# A helical minibinder against a DUF6869 domain

A tryptophan on one of the target's helices marks this binding site, which also includes a phenylalanine, several acidic side chains and more tryptophans in loops. The target is a bacterial DUF6869 domain-containing protein, and the binder is a 75-residue miniprotein that meets it with two helices.

Target sequence: MNEMDWQSLIDAWIAGTDAGPNSLEYEKNWWAIKKVMDWTFQNNHDLLWQFILRTYQRELTDRTLDVLAAGPLEDLISKYGSIYIDRIEILAKKDECFNYLLGGVWQNTASDDIWVRVLQLRREVW

Starting binder: KKEKERRRRRLRERLKIYSKLLDWLREEYEEVLENGDDDDEEDRELRELIKQVVAFFRFKILRILLALKELEEEE

The predicted pose of the binder on its target:
């Protein structure tokens, strides 16, 4: 995906997520929400990771930050934690915003050894 | 008590989001789920993938419902 494709996707994902699931804005932007969700199940973990990296740096409401944590990031850790945990550790140690984002993540289907490492990293659970 | 209320609200919002996502998925893939050809390999694979996606989000919903119940019991 090029930079314009990323901007369009992230803008749509944020707009739909922020407006909430019973809004016309959510319906308009469902294509972006579904696309990001599909990456989890299509083994497109590299795109999912790039989406997370780009989106957490945007100016987000509490609702949208919560969904980013509980959706894309939690899903990445649940399904692809063995691939990304080292990168997550590096980023969470040097970036307080990313560390804070981890506070919204639940274990769900993440393996116990990955989850222990997440718990050792994050400074606040919210 | 304010922190508990914020957590409860956050959990209810997550519940709404995952519930709506499941509704949209069911609506979008309704034909394959109900009428897919069991003899067609592509239909079988798509149906199985959709079932995995639905199960994944139902698990998230179950965890949220249990957490909300625990918050009620702490009152």
């Amino acid at each position: 995906m090029n930079e314009m494709d990323w901007q369009s996707l992230i803008d749509a994902w944020i707009a739909g997520t922020d407006a909430g699931p019973n809004s016309l804005e959510y319906e308009k932007n469902w294509w972006a929400i579904k696309k990001v969700m599909d990456w989890t199940f299509q083994n497109n973990h590299d795109l999912l990771w790039q989406f997370i990296l780009r989106t957490y740096q945007r100016e987000l409401t509490d609702r949208t930050l919560d969904v980013l944590a509980a959706g894309p990031l939690e899903d990445l850790i649940s399904k692809y934690g063995s691939i990304y945990i080292d990168r997550i550790e590096i980023l969470a140690k040097k970036d307080e915003c990313f560390n804070y984002l981890l506070g919204g993540v639940w274990q769900n289907t993440a393996s116990d050894d990955i989850w222990v490492r997440v718990l050792q990293l994050r400074r606040e659970v919210w | 008590k304010k922190e508990k209320e914020r957590r409860r609200r956050r959990l209810r919002e997550r519940l709404k989001i995952y519930s709506k996502l499941l509704d949209w998925l069911r609506e979008e893939y309704e034909e394959v789920l109900e009428n897919g050809d069991d003899d067609d390999e592509e239909d079988r694979e798509l149906r199985e993938l959709i079932k995995q996606v639905v199960a994944f989000f139902r698990f998230k919903i179950l965890r949220i419902l249990l957490a909300l119940k625990e918050l009620e019991e702490e009152e």

Every structure here is predicted, and every verdict on binding is computed from those structures rather than measured. Each step mutates the binder and is compared with the best design so far. Mutations are carried forward only where stated.

## The two binder helices

Step 1. What do K20L and L21W do in helix 1?

Prediction: The pair is strongly deleterious. Binder K20 originally rests against target P21 and Y26, and L21 against target W30 and M37, but the variant has no reliable placement. Tryptophan may be too large at 21, though neither mutation is isolated.

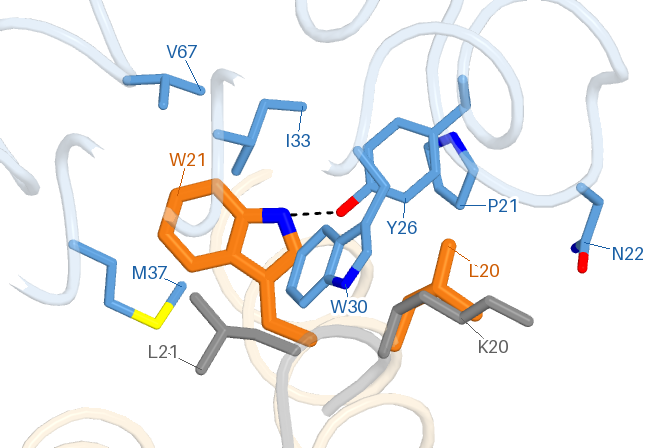
K20L and L21W near target P21, Y26, W30 and M37, with old side chains gray, new ones orange and target residues blue. Here and below, any dashes link polar atoms that lie close in one sampled model; the discussion ignores those that don't recur across predictions.

Step 2. How do F56L and K60E fare in helix 2?

Prediction: The modelled interface deteriorates sharply, leaving no trustworthy pose. Binder F56 lies against target F41, D75 and K79, while K60 forms salt bridges with target E74 and D75 and a hydrogen bond to the A70 backbone. Glutamate would probably be repelled there, although the smaller leucine could also contribute.

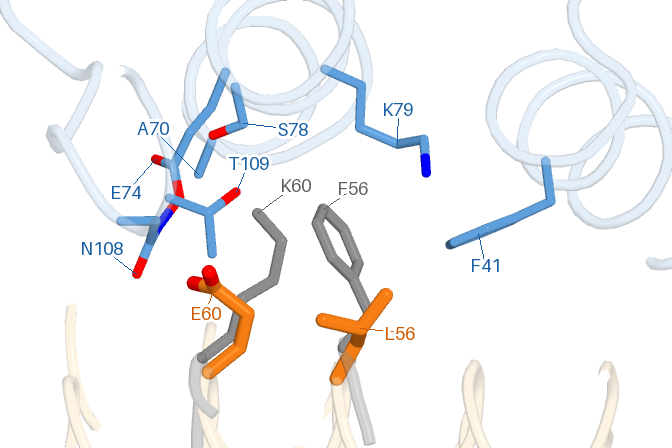
F56L and K60E, laid onto the earlier design's pose, near target F41, A70, E74 and K79.

Step 3. What follows from K20Y with Y29W?

Prediction: Together they are neutral. Binder Y20 keeps target P21 and Y26 and also reaches W30. W29 loses the tyrosine's hydrogen bond and packing with target K34, and neighbouring contacts shift. Gains and losses may cancel.

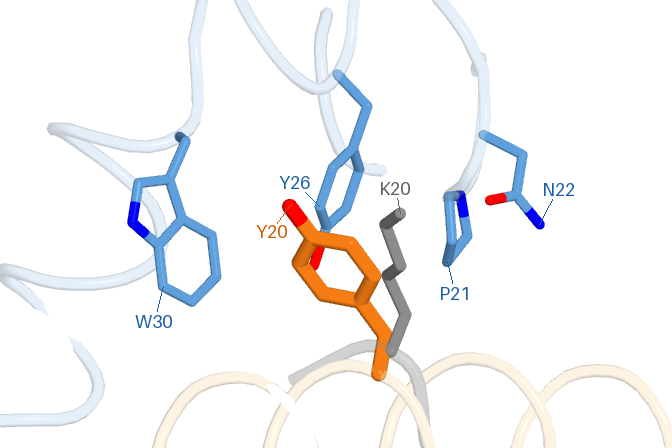
K20Y beside target P21, Y26 and W30.

Step 4. What happens when Y29M accompanies F56L?

Prediction: Affinity is expected to fall steeply, and the binder cannot be placed with confidence. The mutations remove the rings that meet target K34 and F41. Both variants containing F56L lose their pose, which casts suspicion on it without isolating it.

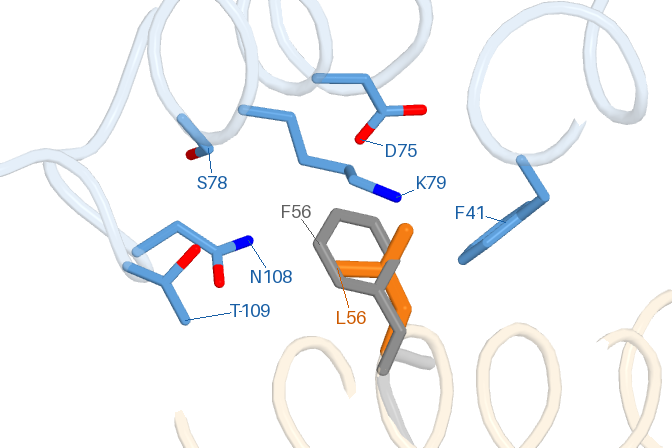
F56L near target F41, D75 and K79.

## The central helical surface

Step 5. What is the effect of L49M and F56Y?

Prediction: The pair is beneficial and is carried forward. Binder L49 only grazes target F41, whereas the longer, flexible methionine packs against it. Y56 keeps an aromatic ring on target F41, and its hydroxyl adds a hydrogen bond to D75, though the K79 contact goes. Either mutation could explain the gain.

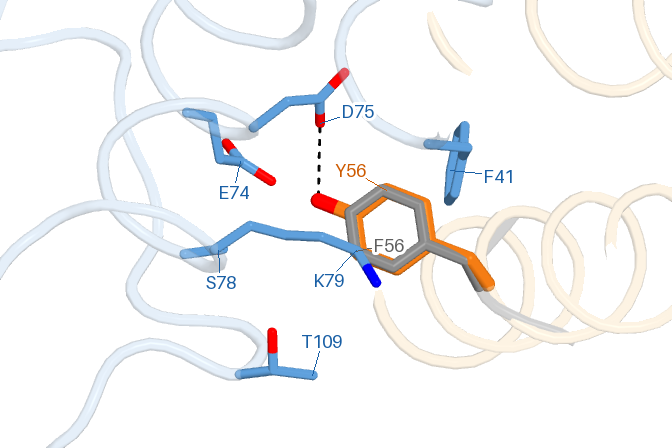
F56Y among target F41, D75 and K79.

Step 6. How does the design respond to R14L and F57L?

Prediction: A large drop in affinity is expected. Binder L14 touches target V67 and A70 but loses arginine's salt bridge to D66 and hydrogen bond to the G104 backbone. F57 covers target M37 and F41, whereas L57 merely brushes M37. Lost polar bonds, lost packing or both may be responsible.

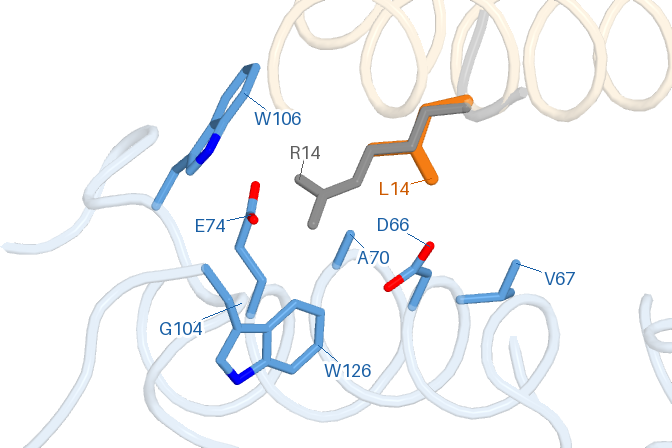
R14L near target D66, V67, A70 and G104.

Step 7. What does W24K do in helix 1?

Prediction: The modelled interface improves greatly, and this becomes the best design so far. Binder W24 lies against target Y26, E27 and W30. Lysine keeps the W30 contact and forms a salt bridge with E27, as binder K20 now does too. The gain may owe as much to removing a bulky ring as to pairing charges.

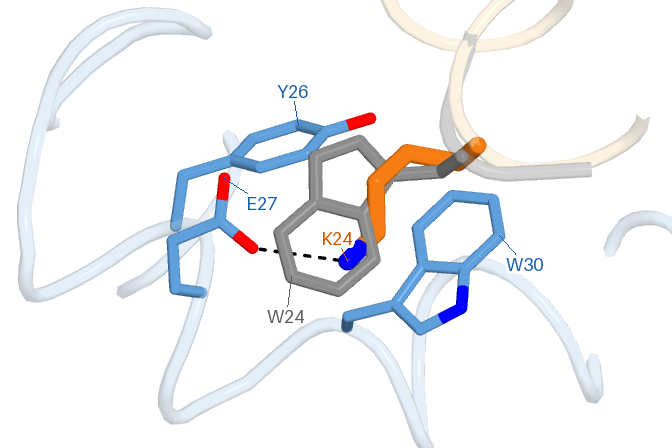
W24K beside target Y26, E27 and W30.

## The loop tryptophan and the charged patches

Step 8. Does I64T, in helix 2, change anything?

Prediction: It is neutral. The smaller, more polar threonine largely gives up isoleucine's packing on target W106, and binder Y18 loses its hydrogen bond to the target A70 backbone. Neither contact seems essential.

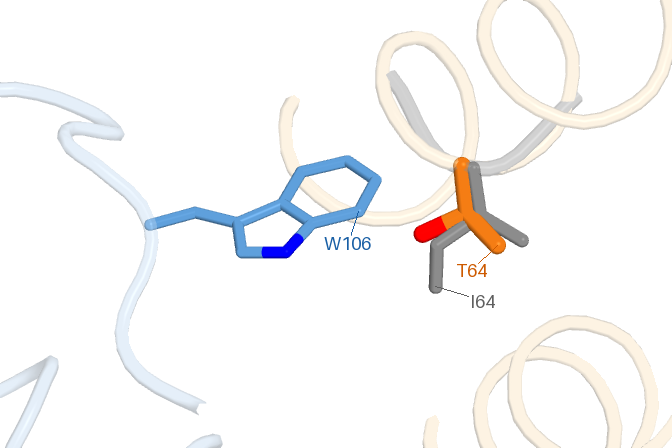
I64T next to target W106.

Step 9. What comes of K20R with L21K?

Prediction: Expected affinity stays about the same. Binder R20 preserves the contacts with target P21, Y26 and E27. K21 still lies on target W30 and M37, presumably using its hydrocarbon stem much as leucine does. Binder Y29 loses hold of target K34.

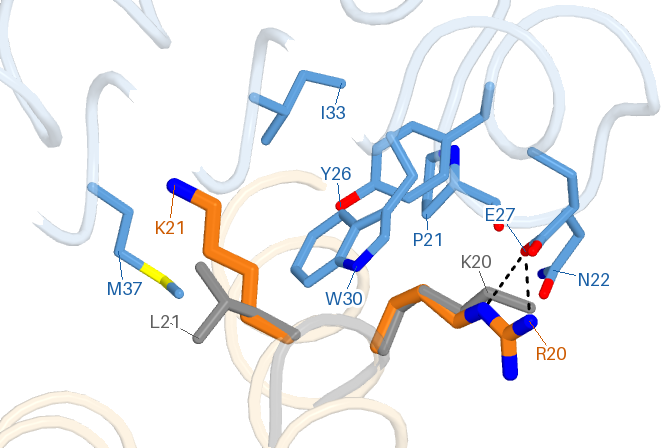
K20R and L21K near target P21, Y26, E27, W30 and M37.

Step 10. How does K60H fare?

Prediction: It is strongly deleterious. Histidine touches target W106 but loses lysine's salt bridges to E74 and D75, its hydrogen bond to the A70 backbone and its packing on N108. Binder Y29 and F59 also lose contacts. Shorter and mostly uncharged, histidine probably cannot satisfy this acidic patch.

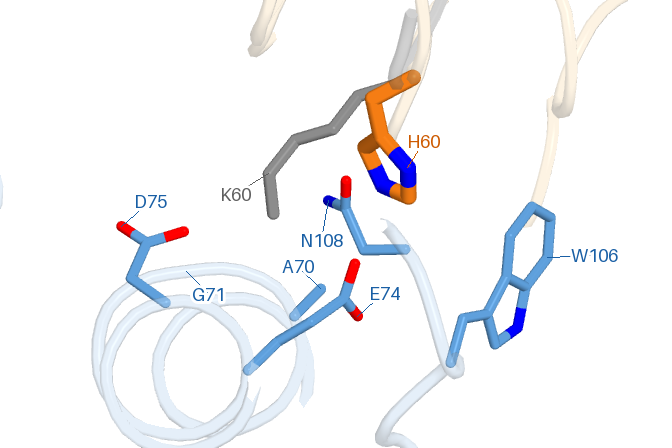
K60H among target A70, E74, D75, W106 and N108.

Step 11. What happens with K24L?

Prediction: The modelled interface holds level, so lysine stays. Leucine trades the salt bridge to target E27 for packing on Y26 and keeps W30, which binder L25 now also reaches. This suggests that step 7's gain comes mainly from removing tryptophan.

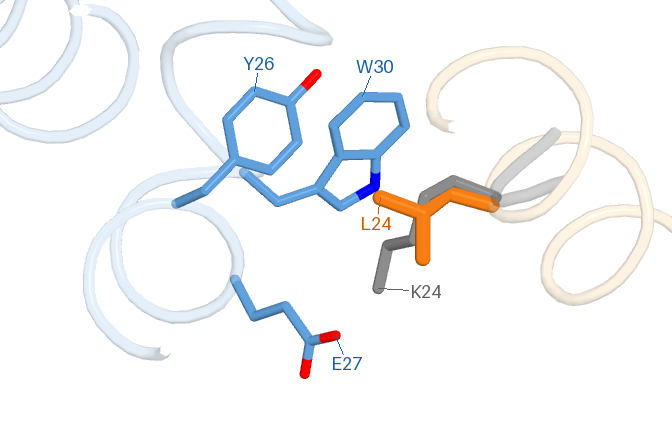
K24L beside target Y26, E27 and W30.

## The phenylalanine patch and its neighbours

Step 12. What do V53A and I64T do together?

Prediction: They are expected to enhance affinity, and both are carried forward. Binder A53 still packs on target F41, and M49 regains contact with that ring. T64 hardly reaches target W106, and binder E28 and Y29 lose some contacts around target W30 and K34. Since I64T alone is neutral, V53A is the likelier cause, perhaps letting helix 2 settle closer.

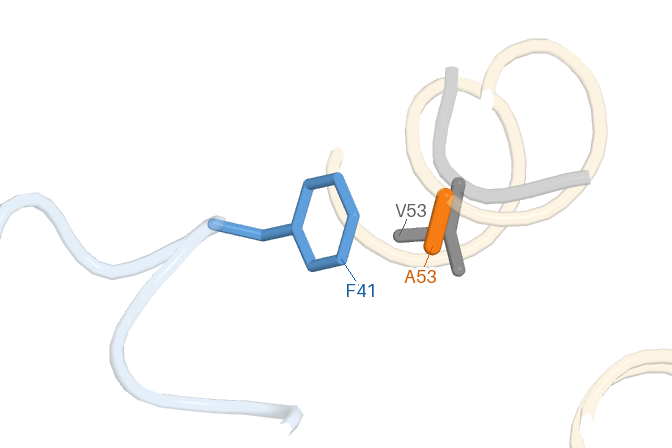
V53A facing target F41.

Step 13. What is the result of L33V and Q52D?

Prediction: The pair is neutral. Neither residue at binder position 33 makes a lasting target contact. D52 replaces a glancing touch on target F41 with a salt bridge to K79, while binder I17 loses target V67. The new charge pair brings no evident net gain.

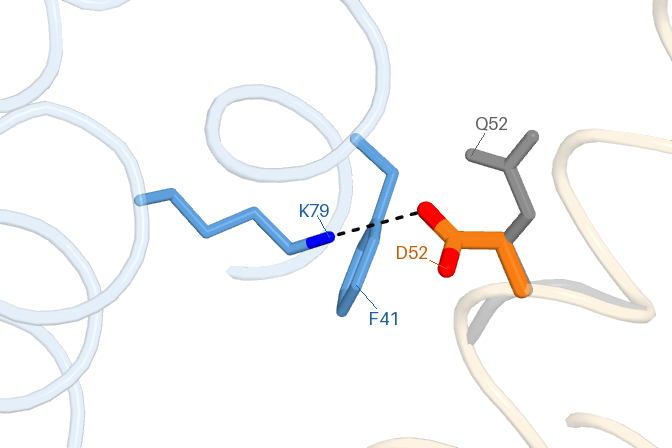
Q52D near target F41 and K79.

Step 14. How do M49L and K60E affect the design?

Prediction: The modelled interface deteriorates severely, and no dependable pose emerges. Binder M49 packs on target F41 and Q42, and K60 pairs with target E74 and D75. The starting design docks with leucine at 49, so the charge reversal is the stronger suspect, in line with K60H.

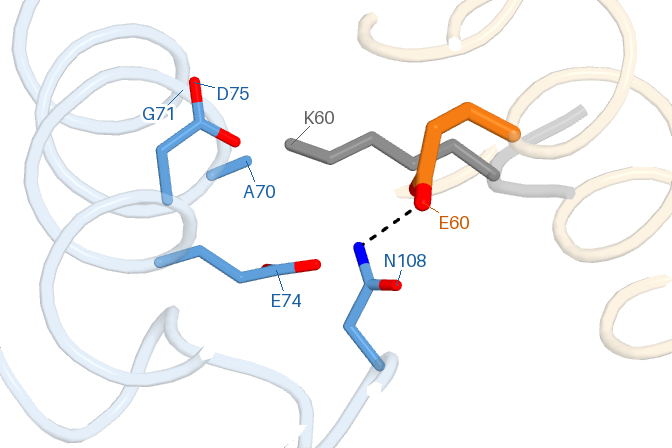
K60E near target A70, E74, D75 and N108.

## Along the first binder helix

Step 15. What does K16A do?

Prediction: Little change in affinity is expected. Lysine and alanine both only skim target P21, so this side chain appears to contribute little.

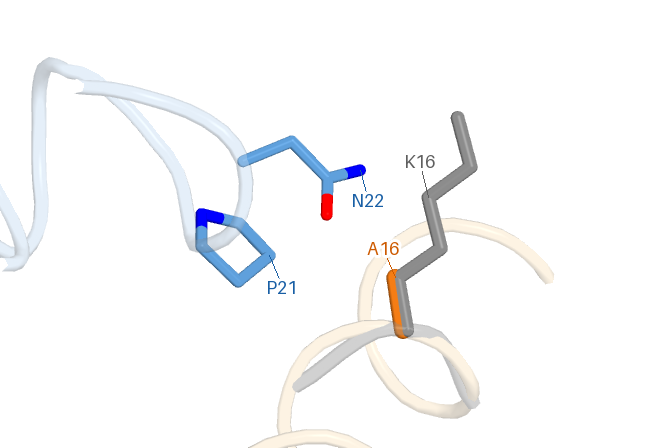
K16A near target P21 and N22.

Step 16. What follows from R14Y with L21F?

Prediction: The combination is neutral. Binder Y14 loses the salt bridge to target D66 and the hydrogen bond to G104, but it bonds to the D66 backbone and packs on D66 and A70. F21 adds target I33 to its contacts with W30 and M37. These new contacts may compensate.

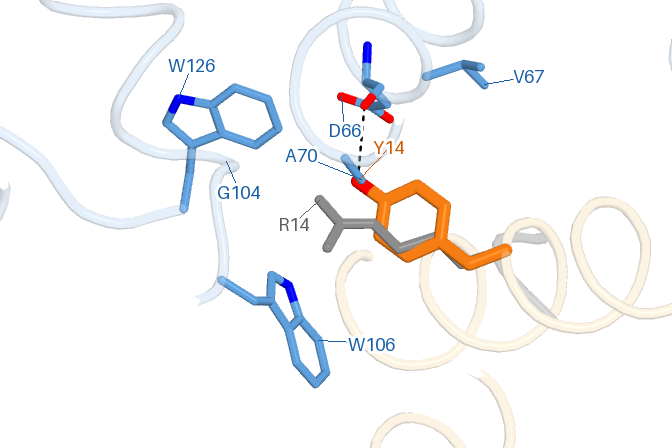
R14Y near target D66, A70 and G104.

Step 17. How do E13M and Y18H fare?

Prediction: The modelled interface is about as good as before. Binder M13 packs against target R63 in place of glutamate's salt bridge. Y18 only grazes target A70 and E74, and H18 only A70, so little seems to be at stake there.

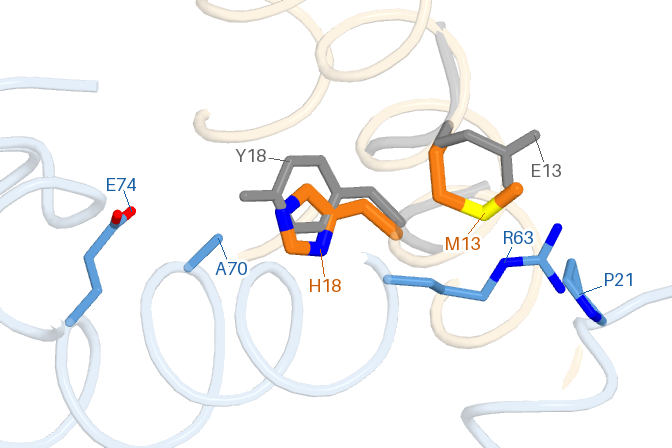
E13M and Y18H near target R63, A70 and E74.

## What this target wants

The best design overall comes from step 12 and carries W24K, L49M, V53A, F56Y and I64T. Its interface is confidently modelled and is predicted to be far better than the starting one.

Final binder: KKEKERRRRRLRERLKIYSKLLDKLREEYEEVLENGDDDDEEDRELREMIKQAVAYFRFKILRTLLALKELEEEE

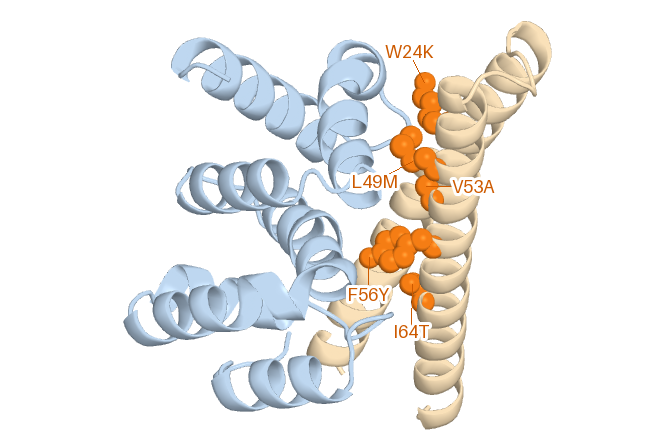
The final complex, with the target pale blue, the binder pale orange and side chains that differ from the start as orange spheres.

The predictions favor lysine at binder position 60, between target E74 and D75 and the A70 backbone. Around target F41, they favor methionine at 49, a small alanine at 53, tyrosine at 56 and phenylalanine at 57, though these preferences rest on paired mutations. Beside target W30, binder position 24 does better with lysine or leucine than with tryptophan. Position 14 accepts arginine or, alongside L21F, tyrosine, both of which can hydrogen bond near target D66. Binder positions 13, 16, 18, 20, 21, 29, 33, 52 and 64 each tolerate at least one substitution.

The models argue most clearly against histidine or glutamate at binder position 60 and tryptophan at 24. Leucine at 14, 56 or 57, K20L with L21W, and Y29M also warrant caution, though each appears only in a pair of mutations predicted to be strongly deleterious.